# Mutating an antibody Fv against a DUF3006 protein

The target was a DUF3006 domain-containing protein from Selenomonadaceae.

Target sequence: MISAYIDRYEGNLAVLLLGEEMKKVNFPREFLPEDVDEGDYIKIDIALDKEANDAAEQEALELLRD

Starting Fv, with VH and VL each numbered sequentially: VH: EVQLVQSGAEVKKPGESLRISCKGSGYTFTDYSITWVRQMPGKGLEWMGRINPSKSRTNYSPSFQGHVTISADKSISTAYLQWSSLKASDTAMYYCARRGDMASGGGSYWGQGTLVTVSS VL: DIQMTQSPSSLSASVGDRVTITCRASQSNDLHFNWYQQKPGKAPKLLIYAASKLQSGVPSRFSGSGSGTDFTLTISSLQPEDFATYYCQQRDSSRTYTFGQGTKVEIK

Predicted complex (target, then binder):
Amino acid sequence: MISAYIDRYEGNLAVLLLGEEMKKVNFPREFLPEDVDEGDYIKIDIALDKEANDAAEQEALELLRD
Amino acid sequence: EVQLVQSGAEVKKPGESLRISCKGSGYTFTDYSITWVRQMPGKGLEWMGRINPSKSRTNYSPSFQGHVTISADKSISTAYLQWSSLKASDTAMYYCARRGDMASGGGSYWGQGTLVTVSS
Amino acid sequence: DIQMTQSPSSLSASVGDRVTITCRASQSNDLHFNWYQQKPGKAPKLLIYAASKLQSGVPSRFSGSGSGTDFTLTISSLQPEDFATYYCQQRDSSRTYTFGQGTKVEIK
């Protein structure tokens, strides 16, 4: 889990400052919750998506048959 | 350059309505919130509230909640401060401001102020 | 909401003096803390943001320090153009800002 700060908006992007080191990243506004604004802290959870990886591997195997 | 230009001075009577304006230019209006600040004659600064123009989301100081309305028209890059019924105690200078941000070195942009005088 | 107690309410000082102004908040949280300068008839001007970061174009004689509930603005060597009123400001988690009551710095 990463703590992030919403520093400002730039059109369809939000400028986030990630973690204790405040690393800057441009993040699409459409993926932010509706109830956040600039100046807020948010939590970002990142995890492996096993289902998506399994599906992608299955698709790749089908292309190799042909 | 970033500019905030406010509407002109107003002289009103108690009980009248009023809407004053703050037009932003030199930046993308929906990228930043607009803040309203009151300063009564000879007194300090009072934060009144803000609006995020892209979402029309407002936040008010408890002292001003229910007494004023903050709104915006993003099609003309303009924020508004509005009273439905003025009081003599609303006599003050009113500033709009756009906050800066940490990534660009702070920054703070203020309108020239709108003097509102309310007297019977 | 945050209550801000700024000290002193006014002070008299001479050019060259070291001036300190303090601001105490009633709460410590995820706050933006700023210092502003205002001269008569003018809009306020940002001096310090994020408690200690100097705004671009502001002379280095201005500095800010502090964290939690106690913050200080320091002018290391007062200049004629520094006679003004100074305000602290902080944001709370409900997106509400509060100004201190101000400190008027006058020529002695």

Every structure and binding outcome here was predicted by a computer model, and none was measured.

## CDR-L1 and CDR-H2

Here was the deal with the VL H32Y mutant: it was predicted to bind the target about the same as the starting Fv. The model could not place either version on the target with confidence, so there were no reliable contacts to compare for this CDR-L1 position. The starting Fv remained the parent sequence.

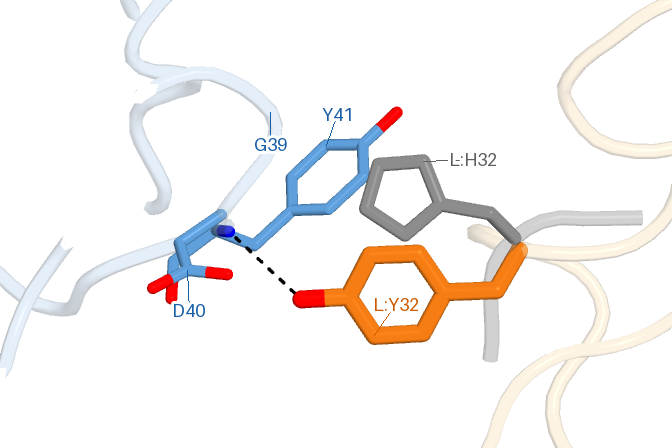
VL H32Y near target G39, D40 and Y41, with the parent overlaid on the mutant's pose, the old side chain in gray, the new one in orange and target residues in blue. Throughout, dashed lines are the polar contacts of just the one model drawn; the text counts only contacts that most of the models share.

Under VH R57H, predicted binding was worse. The mutation traded a long, positive CDR-H2 side chain for a shorter, mostly neutral ring. Losing that charge might matter against such an acidic target, but both poses were too uncertain to show it. The parent kept its arginine.

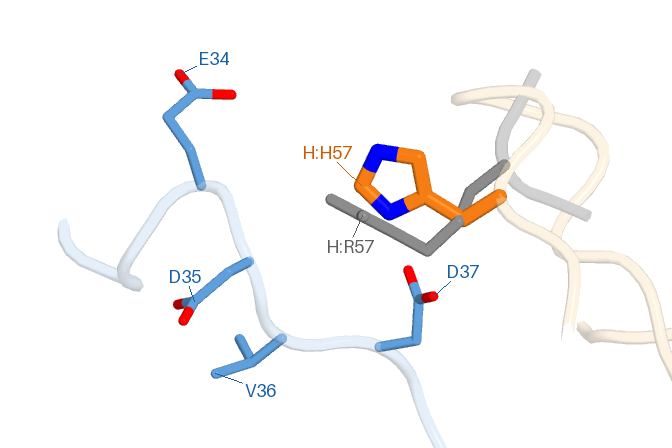
VH R57H beside target E34, D35, V36 and D37.

Here's what VH N52K and VL D30E did together: they left predicted affinity about where it was. Unlike the parent, this mutant had readable contacts. VH K52 leaned against target D37 and formed a salt bridge with E38, while VL E30 made no consistent contact. A plausible charge pair did not amount to an improvement, and neither mutation was kept.

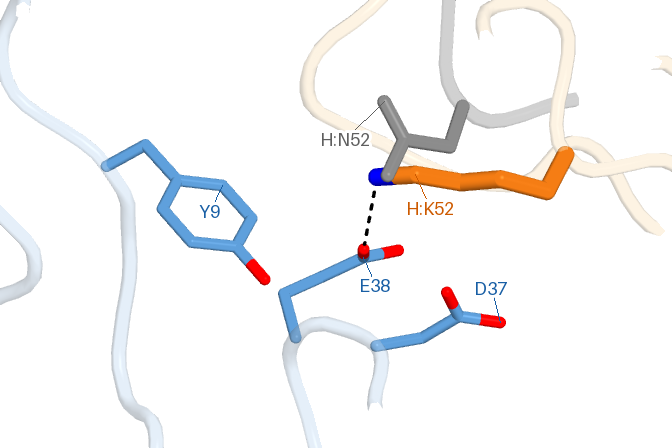
VH N52K with target Y9, D37 and E38.

## Position 31 in CDR-H1

When VH D31R, VH M102K and VL R91T were made together, the Fv was expected to bind worse. They reversed a charge in CDR-H1, added one in CDR-H3 and removed one from CDR-L3. With no dependable pose before or after, the loss could not be traced to any one of them, and the set was dropped.

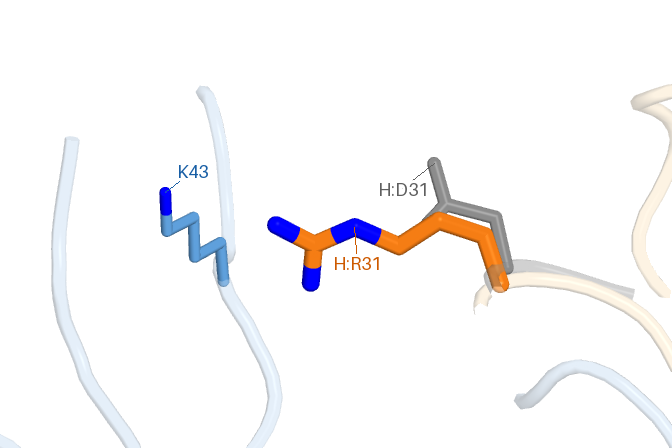
VH D31R near target K43, with the parent overlaid on the mutant's pose.

For VH D31N, the model expected binding to hold. Asparagine keeps roughly the shape of aspartate without its charge, so simply neutralizing this position seemed to achieve little. The pose stayed unresolved and the parent sequence was unchanged.

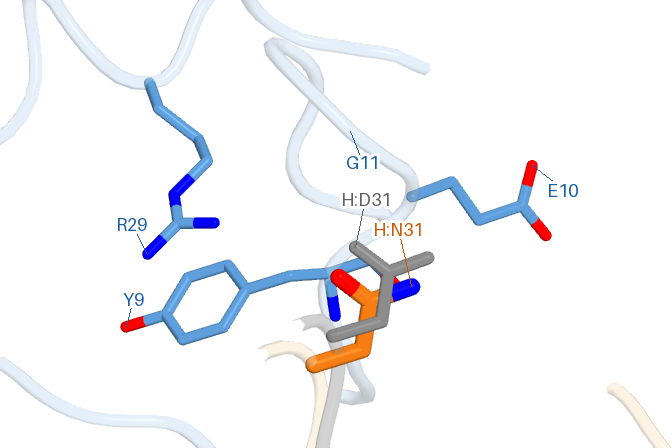
VH D31N near target Y9, E10, G11 and R29.

The deal with the VH D31Y and VL S93K mutant was that it bound better in the prediction. The Fv now had a defined pose, with the ring of VH Y31 resting against target E10, while VL K93 in CDR-L3 found no lasting partner. A broad aromatic face may suit this spot better than a small polar group, though the lysine could have helped indirectly. Both mutations entered the parent sequence.

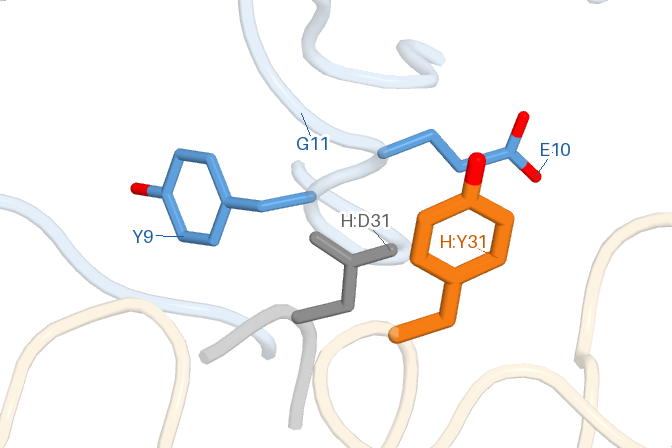
VH D31Y beside target Y9, E10 and G11.

## Around target R29, Y41 and D7

Under VH S54D, modelled binding was better. The serine in CDR-H2 had hydrogen-bonded to target R29 through both its side chain and its backbone. The aspartate formed a salt bridge instead, and that charge match probably explains the gain.

The neighbors shifted too. VH R50 settled against target E38, and VH R57 came close to the like charge of R29. VH N52 lost its hydrogen bond to target D37, and VH K55 let go of Y9 and the E34 backbone. Despite those costs, the mutant became the parent sequence.

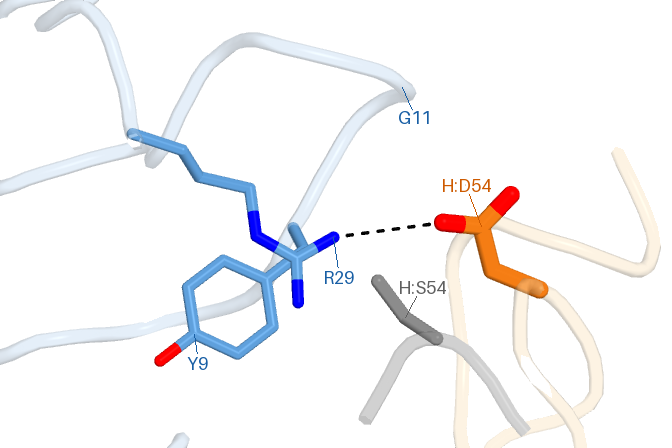
VH S54D with target Y9, G11 and R29.

Here's what VH N59L and VL H32K did: they lowered predicted affinity. VH N59 had only grazed target D37, and the leucine made no regular contact. VL H32 had lain against target Y41 and hydrogen-bonded to the G39 backbone, whereas the lysine merely brushed Y5. VH A103 picked up target L17, but VH R50 lost its salt bridge and packing with E38. Losing either the ring or that bridge could account for the decline. Neither mutation was kept.

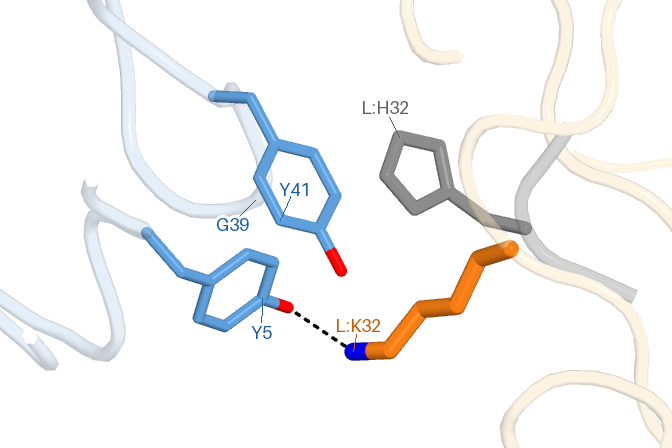
VL H32K with target Y5, G39 and Y41.

With VH M102G in place, the Fv was predicted to bind worse. The methionine in CDR-H3 had nestled against target L17 and M22. Glycine preserved the backbone hydrogen bond to target D7, but had no side chain to cover that hydrophobic patch and may also have loosened the loop. VH A103 gained contact with target Y5, and VH R57 left R29 and leaned on D37, which apparently did not compensate. The methionine stayed.

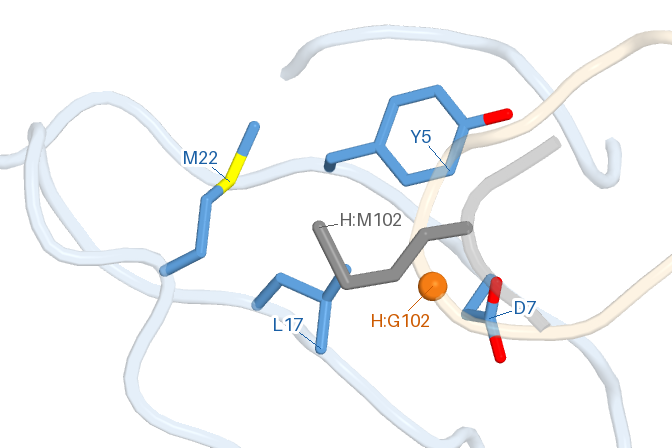
VH M102G with target Y5, D7, L17 and M22.

For VH Y32R, VH K55N and VL H32Y together, the model expected binding to rise. VH Y32 had rested against target R8. The arginine instead engaged D7 through a salt bridge and a hydrogen bond to its backbone, although it sat near the positive R8. VH N55 hydrogen-bonded to target D37, where the lysine had been idle. VL Y32 kept the histidine's contacts with target G39 and Y41 and added a hydrogen bond to the Y41 backbone.

Nearby, VH Y31 reached target R8 and VH N52 regained D37. VH R57 lost a salt bridge to D37 but was clear of R29, and VH R50 lost some packing against E38. All three mutations joined the parent sequence, with no way to divide the credit. VL H32Y had made little difference alone in the starting Fv, so any benefit from it may have depended on the other changes.

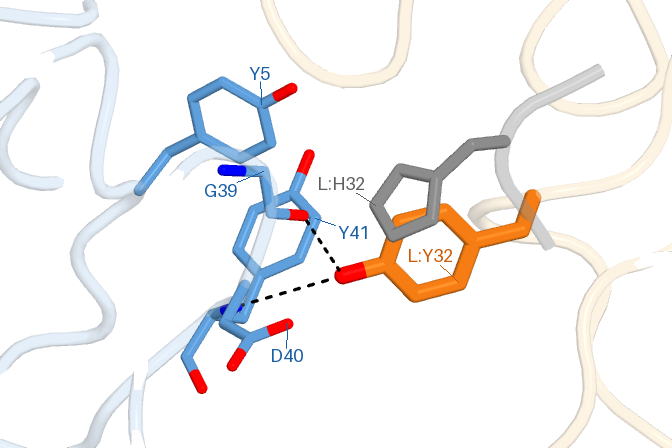
VL H32Y with target Y5, G39, D40 and Y41.

## The target's acidic stretch and D7

The deal with VH S33D, VH R57I and VH D101L was that the mutant was predicted to bind far worse. In the parent, VH S33 hydrogen-bonded to target E38, and VH R57 lay against D37 while bonding to the backbone of E34 and V36. VH D101 only skimmed target D7. The mutant could no longer be placed reliably. An aspartate facing E38 would be expected to repel it, and an isoleucine side chain cannot donate hydrogen bonds, so either might have been responsible. The set was discarded.

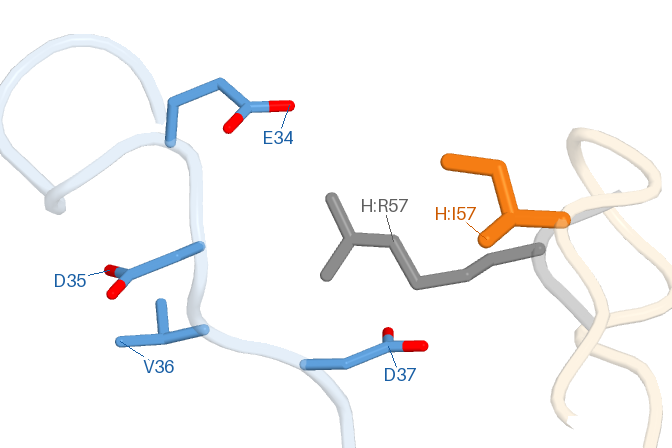
VH R57I near target E34, D35, V36 and D37, with the mutant overlaid on the parent's pose.

Under VH T30S, VH D101G and VL R91L, computed binding was far worse, and the pose became uncertain. VH T30 and VH D101 had made only glancing contact with target Y9 and D7, respectively. VL R91 had formed a salt bridge with target D40 and a hydrogen bond to the G39 backbone, neither of which leucine can supply. That made it the leading suspect, although glycine could also have unsettled CDR-H3. The parent was retained.

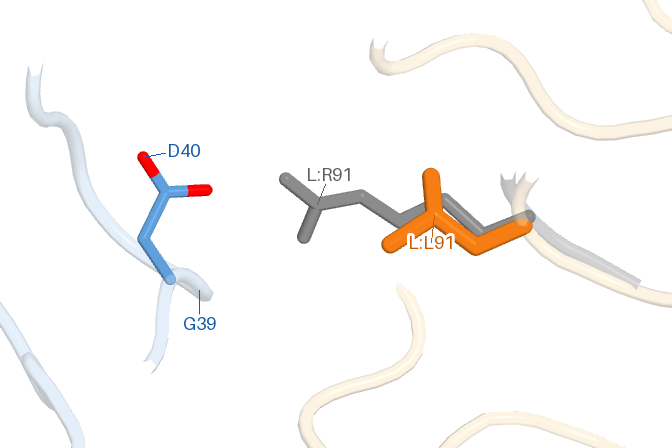
VL R91L near target G39 and D40, with the mutant overlaid on the parent's pose.

Here's what VH R32Y, VH R50L and VL L31S did: they sharply lowered predicted affinity. Back as tyrosine, VH position 32 gave up its bonds to target D7 and leaned on R8 again. VH R50 had formed salt bridges with target D37 and E38, and the leucine held on to neither. VL S31 still touched target Y41, as its predecessor had.

VH Y31 also lost target R8, and VH N52 lost D37. VH M102 gained contact with target Y5, while VH D101 paired with R8 but sat near the like charge of D7. Removing the arginines from their acidic partners was the likeliest cause of the drop, and none of these mutations was kept.

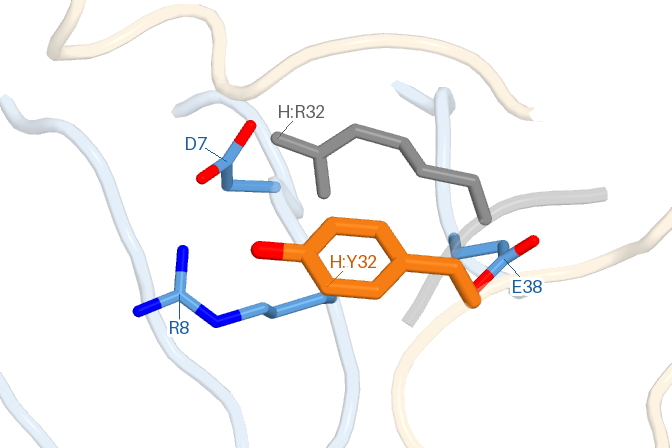
VH R32Y with target D7, R8 and E38.

When VH R57T, VH R99H and VL R95Y were combined, the Fv was expected to bind far worse. Besides giving up the long reach of VH R57, the mutant lost VH R99, which had formed salt bridges with target D7 and E38, hydrogen-bonded to Y5 and the D7 backbone, and lain against Y5. It also lost VL R95, which had paired with target D40, touched D37 and bonded to the D35 backbone. No trustworthy pose remained, plausibly because so much positive charge was gone. The parent sequence stood.

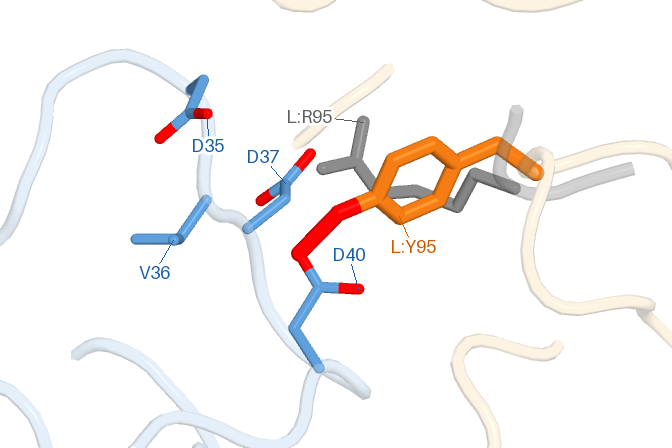
VL R95Y with target D35, V36, D37 and D40.

For VH Y31L and VH R99S, the model expected binding to fall steeply. VH Y31 had spread across target R8 and E10, and leucine offers no comparable flat face. Serine is too short and lacks the charge to link target D7 and E38 as VH R99 had. The model again failed to settle on a pose, leaving each mutation's share unknown, and both were rejected.

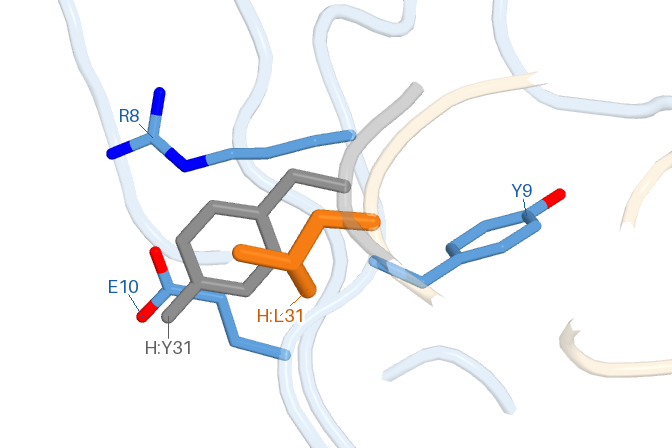
VH Y31L with target R8, Y9 and E10.

## The whole interface

The best design carried VH D31Y, Y32R, S54D and K55N, together with VL H32Y and S93K. It was predicted to bind far better than the starting Fv, and the model was confident of its interface.

Final Fv: VH: EVQLVQSGAEVKKPGESLRISCKGSGYTFTYRSITWVRQMPGKGLEWMGRINPDNSRTNYSPSFQGHVTISADKSISTAYLQWSSLKASDTAMYYCARRGDMASGGGSYWGQGTLVTVSS VL: DIQMTQSPSSLSASVGDRVTITCRASQSNDLYFNWYQQKPGKAPKLLIYAASKLQSGVPSRFSGSGSGTDFTLTISSLQPEDFATYYCQQRDKSRTYTFGQGTKVEIK

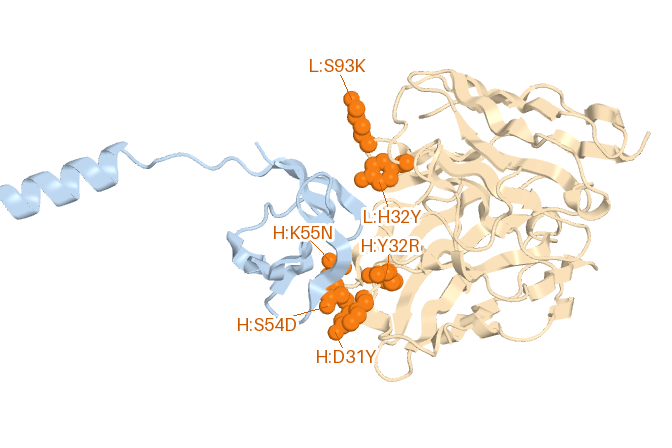
The final complex, with the target in pale blue, the Fv in pale orange and side chains that differ from the start as orange spheres.

Above all, the predictions favored arginines facing the target's acids and nearby backbone. VH R32 and R99 met D7, VH R50 and R99 met E38, VH R50 and R57 met D37, and VL R91 and R95 met D40. Small neutral polar residues filled in around them, with VH S33 bonding to target E38 and VH N52 and N55 to D37. Target R29 called for the opposite charge, an aspartate at VH 54.

The modelled interface also suited tyrosines at VH 31, against target R8 and E10, and at VL 32, which joined VL L31 and VH S104 around target Y41. VH A103 covered target Y5 and M22. Methionine was preferred to glycine at VH 102, though it was not among the final design's main contacts.

The predictions argued against shrinking VH 102, replacing the interface arginines and, more tentatively, putting an acid opposite target E38 or removing the rings at VH 31 and VL 32. Most of those losses came in combination, so the case for the arginines as a network was stronger than the case for any one of them.